Editing a minibinder against very short patch repair endonuclease

The target is the very short patch repair endonuclease from Alphaproteobacteria.

Target sequence: MSRIRAKNTAPEWIIRRLLHSRGFRYQLHRRDLPGKPDLVFPRFRTAVFVHGCFWHGHACSLFRMPATRTEFWSAKIGVNRERDAAAMISLQDLGWRSLWIWECALKGRGRLPESQLAEQVTAFLNSGAIFDEIAENRISPTAEEIL

Starting binder sequence: MSYEEFYRRAERIVREARREGAGNILYAMMLVGADALGPLFERLYRRAMRRLPPSQRRYAREIARLAEEYARSQ

None of these binders has been made or assayed, so every structure and outcome is a prediction.

The first variant makes the edit L31A in the binder's second helix, and it scores far below the starting design. Leu31 lies against the target's Arg81, Ala85 and Trp100, with a backbone hydrogen bond to Arg81. With alanine, the model finds no reliable placement for the binder. A lone methyl group probably leaves too much of this surface uncovered.

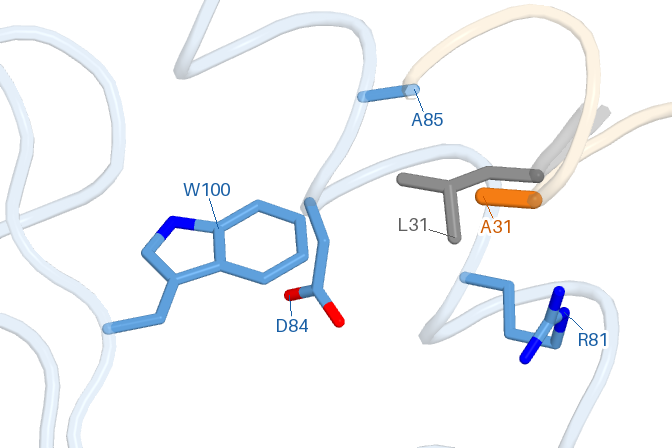
The L31A edit, with the old side chain in gray, the new one in orange, and target residues Arg81, Asp84, Ala85 and Trp100 in blue. These views use one predicted model apiece and draw its polar contacts as dashes; the discussion ignores those that don't recur across predictions.

Combining N24L with L31Q makes the binder much less likely to bind, by the model. Asn24, also in the second helix, touches the target's Met88, Gln92 and Phe131 and hydrogen bonds to Gln92. The edits remove that polar group and add one in place of Leu31. The resulting complex is too uncertain to show which edit is responsible.

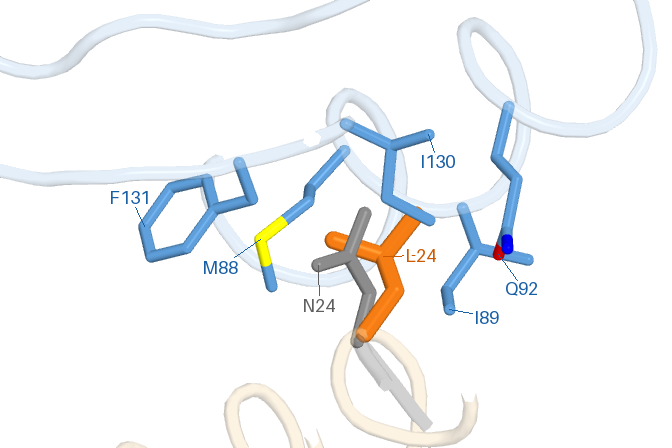
The N24L edit beside target residues Met88, Gln92 and Phe131.

With L31F, the binder is predicted to bind far more weakly. No dependable arrangement replaces the leucine's fit against the target's Arg81, Ala85 and Trp100. Phenylalanine is also hydrophobic, so its broad, rigid ring may be the difficulty. Together with alanine, it suggests a site that is particular about size and shape.

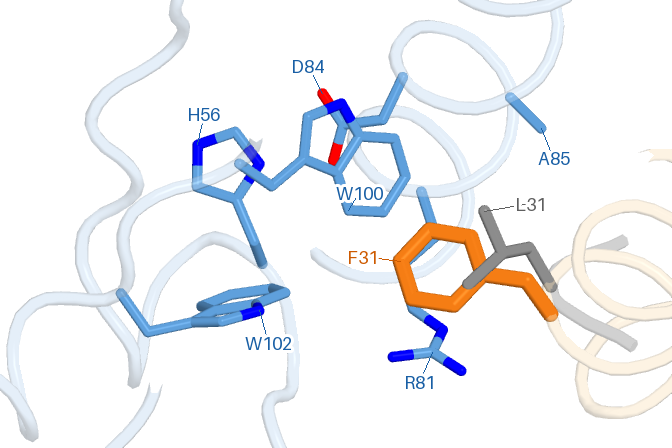
The L31F edit among target residues His56, Arg81, Ala85, Trp100 and Trp102.

Y3N, in the first helix, is far inferior by the score. Tyr3 rests on the target's Gly57, Phe63 and Arg81, and it hydrogen bonds to Arg81 and the backbone of Gly57. Asparagine can form hydrogen bonds too, but it likely lacks the reach and flat surface to serve here, and the model cannot place this variant with confidence.

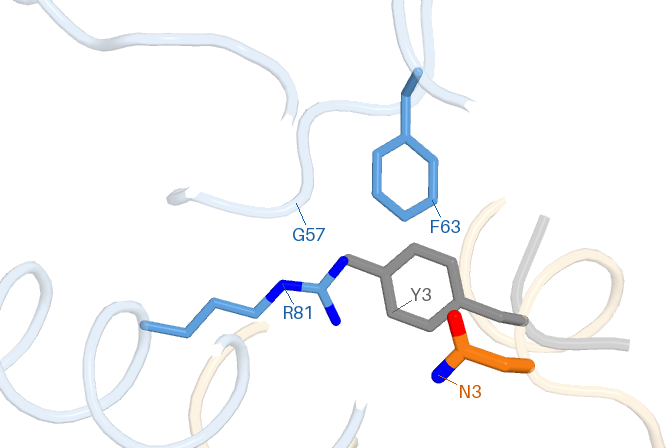
The Y3N edit with target residues Gly57, Phe63 and Arg81.

The next variant pairs Y7Q in the first helix with I25Y in the second, and the modelled interface deteriorates sharply. Tyr7 lies against the target's His58, Ala59 and Arg81. Glutamine keeps only Ala59 of these and hydrogen bonds to the backbone of target Gly57, while the binder's Tyr3 loses its hold on that glycine. Tyr25 settles on target Ile89, which Ile25 only grazes. The disturbance around Gly57 could explain the loss, but the two edits cannot be separated here.

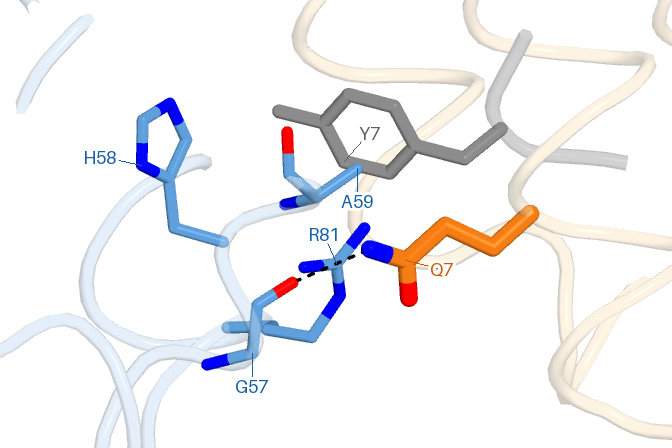
The Y7Q edit near target residues Gly57, His58, Ala59 and Arg81.

Y7I alone scores far below the starting design. The tyrosine's contacts with the target's His58, Ala59 and Arg81 give way to a complex that cannot be reliably modelled. Hydrophobicity does not seem to be enough: a short, branched isoleucine probably cannot lie along this target loop as an aromatic ring does.

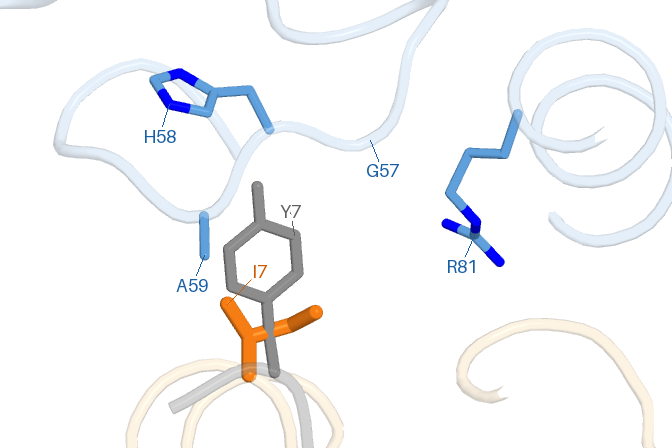
The Y7I edit near target residues Gly57, His58, Ala59 and Arg81.

When E11N and N24K are made together, predicted binding is much weaker. Replacing Glu11, in the first helix, removes a negative charge near the target's Glu133, which might be expected to help. Lysine at position 24, however, brings a charge to the largely nonpolar patch at target Met88 and Phe131. That is a plausible cost, though with two edits and no trustworthy structure it remains a guess.

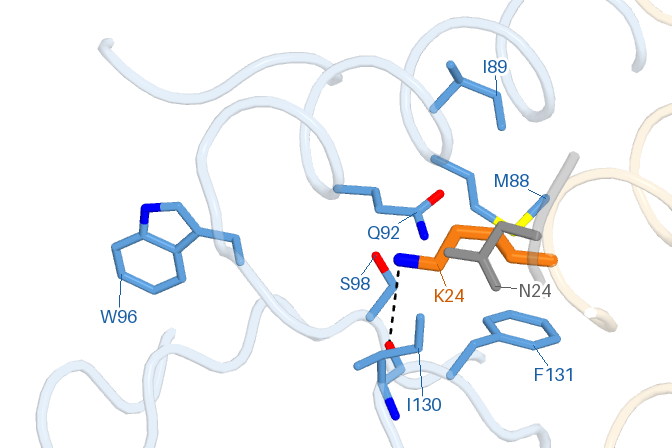
The N24K edit with target residues Met88, Gln92, Ile130 and Phe131.

N24L on its own is superior to the starting design by the score. Leucine gives up the hydrogen bond to target Gln92, but it still touches Met88, Gln92 and Phe131 and now reaches Ile130. Covering these mostly hydrophobic residues appears to be worth more than the lost bond. This variant becomes the working design. It also indicates that the earlier loss from N24L with L31Q depended on the glutamine in that setting.

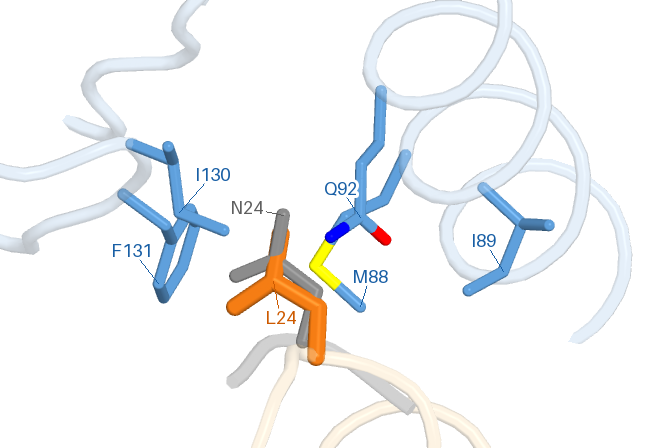
The N24L edit among target residues Met88, Ile89, Gln92, Ile130 and Phe131.

Adding Y27R, in the second helix, improves the modelled interface. Tyr27 lies across the target's Met88, Trp100 and Phe131 and hydrogen bonds to Glu133. Arginine keeps the contacts with those nonpolar residues and forms a salt bridge with Glu133, as the binder's Arg18 now does too. Its long stem and charged tip seem well matched to a hydrophobic patch with an acid at its edge. Although Leu31 loses its backbone hydrogen bond to target Arg81, the working design now carries both N24L and Y27R.

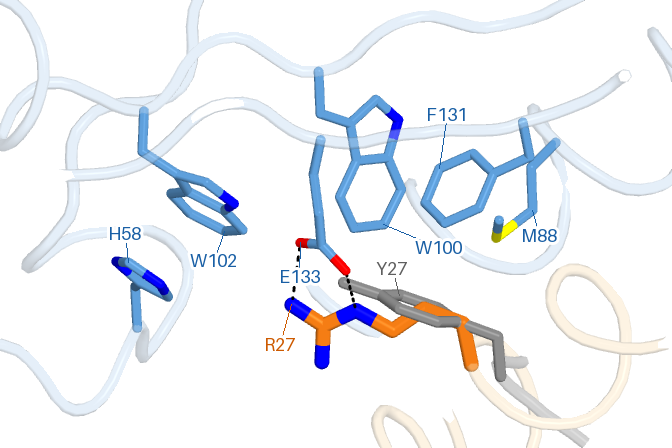
The Y27R edit with target residues Met88, Trp100, Phe131 and Glu133.

R47E reverses a charge in the third helix, and the variant scores below the working design. Arg47 leans on the target's Ile89, hydrogen bonds to Gln92 and forms a salt bridge with Asp93. Glutamate makes no lasting contact, perhaps because Asp93 repels it. The binder's Arg51 picks up a hydrogen bond to Gln92, which apparently does not make up the difference.

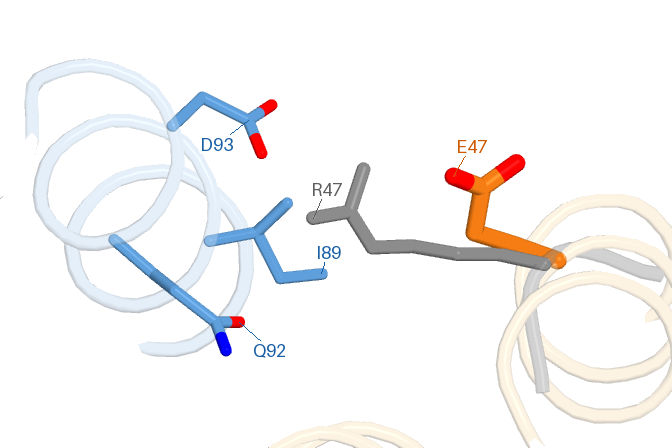
The R47E edit opposite target residues Ile89, Gln92 and Asp93.

A variant with L24I and L31Q is predicted to bind more tightly. Ile24 retains the leucine's neighbors and adds target Ile89. Gln31 covers the target's Arg81, Asp84, Ala85 and Trp100 as Leu31 does, while adding a hydrogen bond to Asp84 and a backbone hydrogen bond to Arg81. Elsewhere, the binder's Tyr3 and Glu4 engage target Met65. Neither edit can take the credit alone, and both enter the working design. Glutamine at 31 fares badly alongside Leu24 and Tyr27, so its effect seems to depend on its neighbors in the helix.

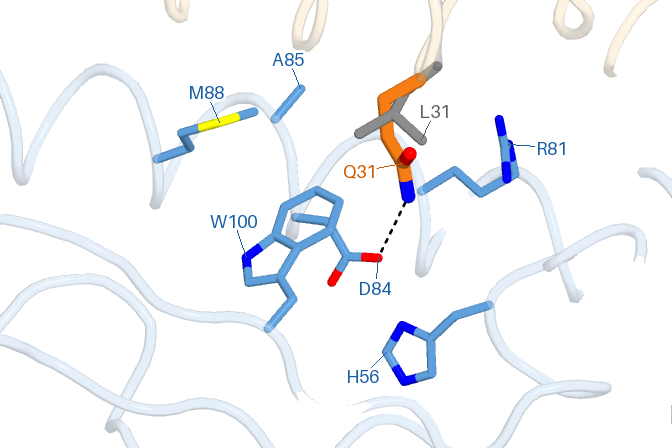
The L31Q edit among target residues Arg81, Asp84, Ala85 and Trp100.

Restoring tyrosine with R27Y leaves the binder less likely to bind, by the model. The ring still meets the target's Met88 and Phe131, but the arginine's contact with Trp100 and salt bridge to Glu133 are gone. The binder's Gln31 also parts from target Asp84, and its Glu11 loses a salt bridge to target Arg138. This suggests that Arg27 both pairs with the target and helps position Gln31, and it stays in the working design.

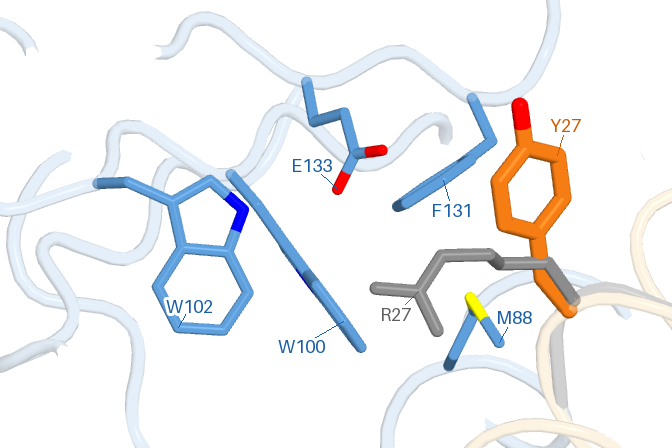
The R27Y edit with target residues Met88, Trp100, Phe131 and Glu133.

A28Y scores far below the working design. Ala28 sits in the second helix, directly against the target's Ile89, and with tyrosine no convincing complex emerges. The likely reason is crowding, since a large ring where two helices approach closely could push them apart.

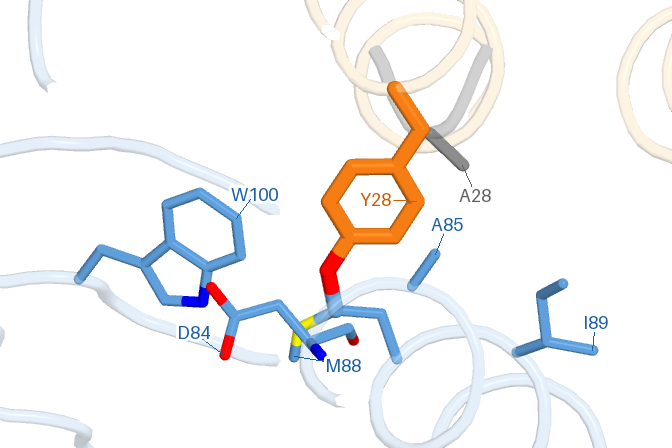
The A28Y edit beside target residues Ala85, Met88 and Ile89.

With R47Y, the modelled interface deteriorates greatly. Tyrosine only brushes the target's Asp93, losing the arginine's salt bridge to it and the contact with Ile89. Both replacements at this position therefore point to the value of a long, positively charged side chain. The contacts do not explain why the loss is so large here.

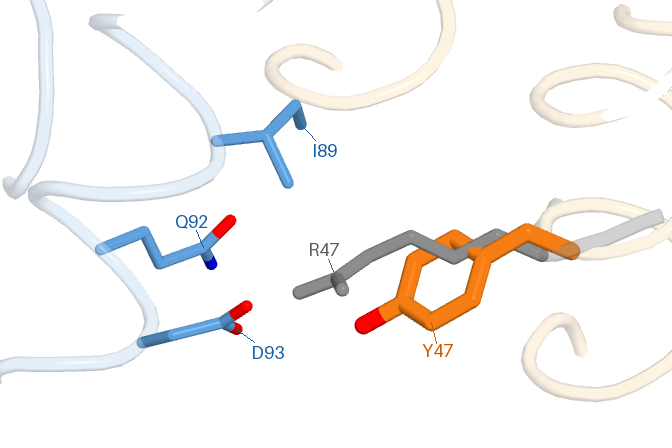
The R47Y edit opposite target residues Ile89, Gln92 and Asp93.

R15M, in the first helix, scores about level with the working design. Neither arginine nor methionine holds a persistent contact with the target in this setting, which would explain why removing the charge matters so little. The edit is not carried forward.

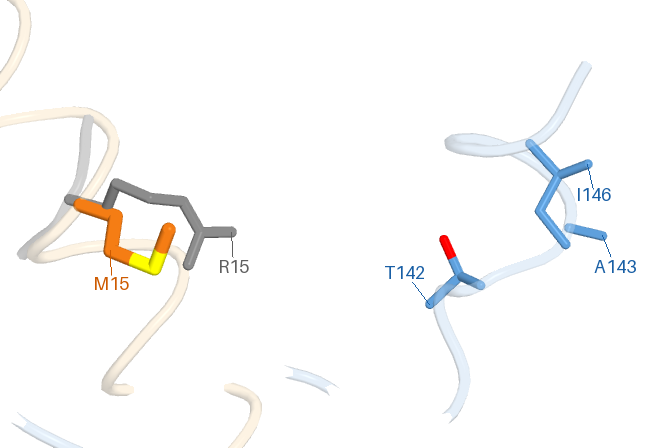
The R15M edit with target residues Thr142, Ala143 and Ile146.

After R51N, in the third helix, predicted binding is essentially unchanged. Arg51 just skims the target's Asp93, and the shorter asparagine has no regular partner. The binder's Asp35 gains a salt bridge with target Arg81, without evident benefit. Position 51 appears to be peripheral, and the working design keeps its arginine.

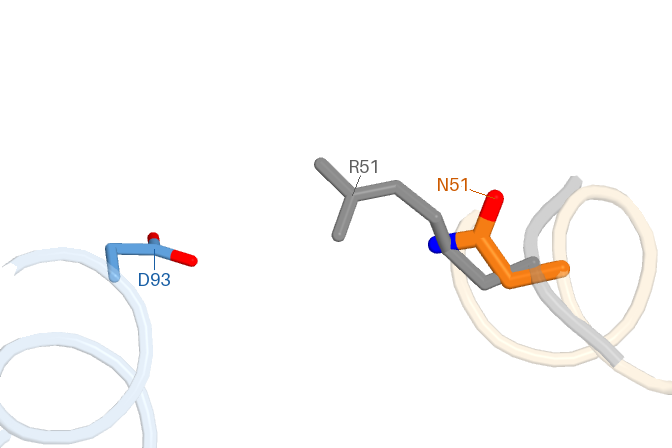
The R51N edit with target residue Asp93.

Q31M together with D35T, in the loop after the second helix, is inferior by the score. Methionine keeps the glutamine's contacts with the target's Arg81 and Trp100, but it loses Ala85 and Asp84, including the hydrogen bond to the latter. Threonine removes the negative charge that Asp35 holds near target Glu82, touches Gly78 and Glu82, and hydrogen bonds to Arg81. Those changes look favorable, so the cost may lie at position 31, but neither edit is tried alone. Both are set aside.

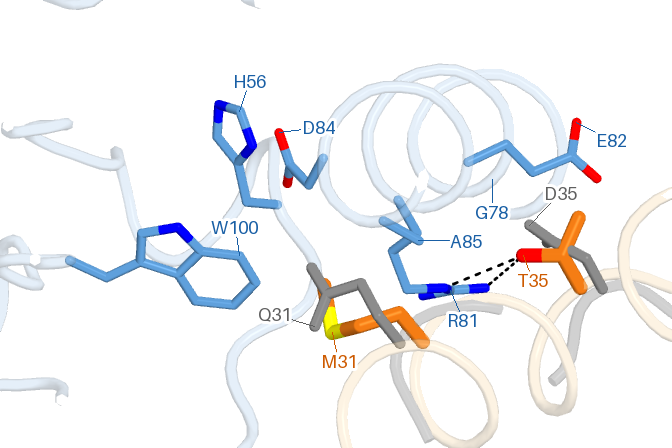
The Q31M and D35T edits with target residues Gly78, Arg81, Glu82, Asp84, Ala85 and Trp100.

The best design overall differs from the start by N24I, Y27R and L31Q. It scores far above the starting design, and its interface is predicted with confidence.

Final binder sequence: MSYEEFYRRAERIVREARREGAGIILRAMMQVGADALGPLFERLYRRAMRRLPPSQRRYAREIARLAEEYARSQ

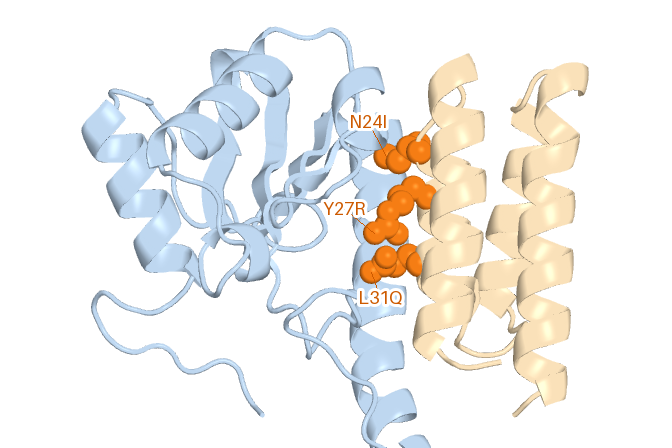
The whole final complex, with the target in pale blue, the binder in pale orange, and the side chains changed by N24I, Y27R and L31Q as orange spheres.

Against this target, the predictions favor a second helix that combines hydrophobic coverage with well-placed polar tips. Binder position 24 does best with an aliphatic side chain, isoleucine or leucine, against the target's Met88, Ile130 and Phe131. Position 27 favors arginine, which crosses target Met88, Trp100 and Phe131 to pair with Glu133. Position 28 is best left small next to target Ile89. Position 31 suits a medium-sized side chain over target Arg81, Ala85 and Trp100: leucine serves, and so does glutamine, which bonds to target Asp84 when accompanied by the binder's Ile24 and Arg27.

On the flanking helices, the predictions favor keeping Tyr3 and Tyr7 along the target loop from Gly57 to Met65, and Arg47 opposite target Asp93. The edits tried at binder positions 15 and 51 make little difference. The changes to avoid, by the model, are alanine or phenylalanine at 31, a bulky ring at 28, loss of the aromatic rings at 3 and 7, and loss of the positive charges at 27 and 47.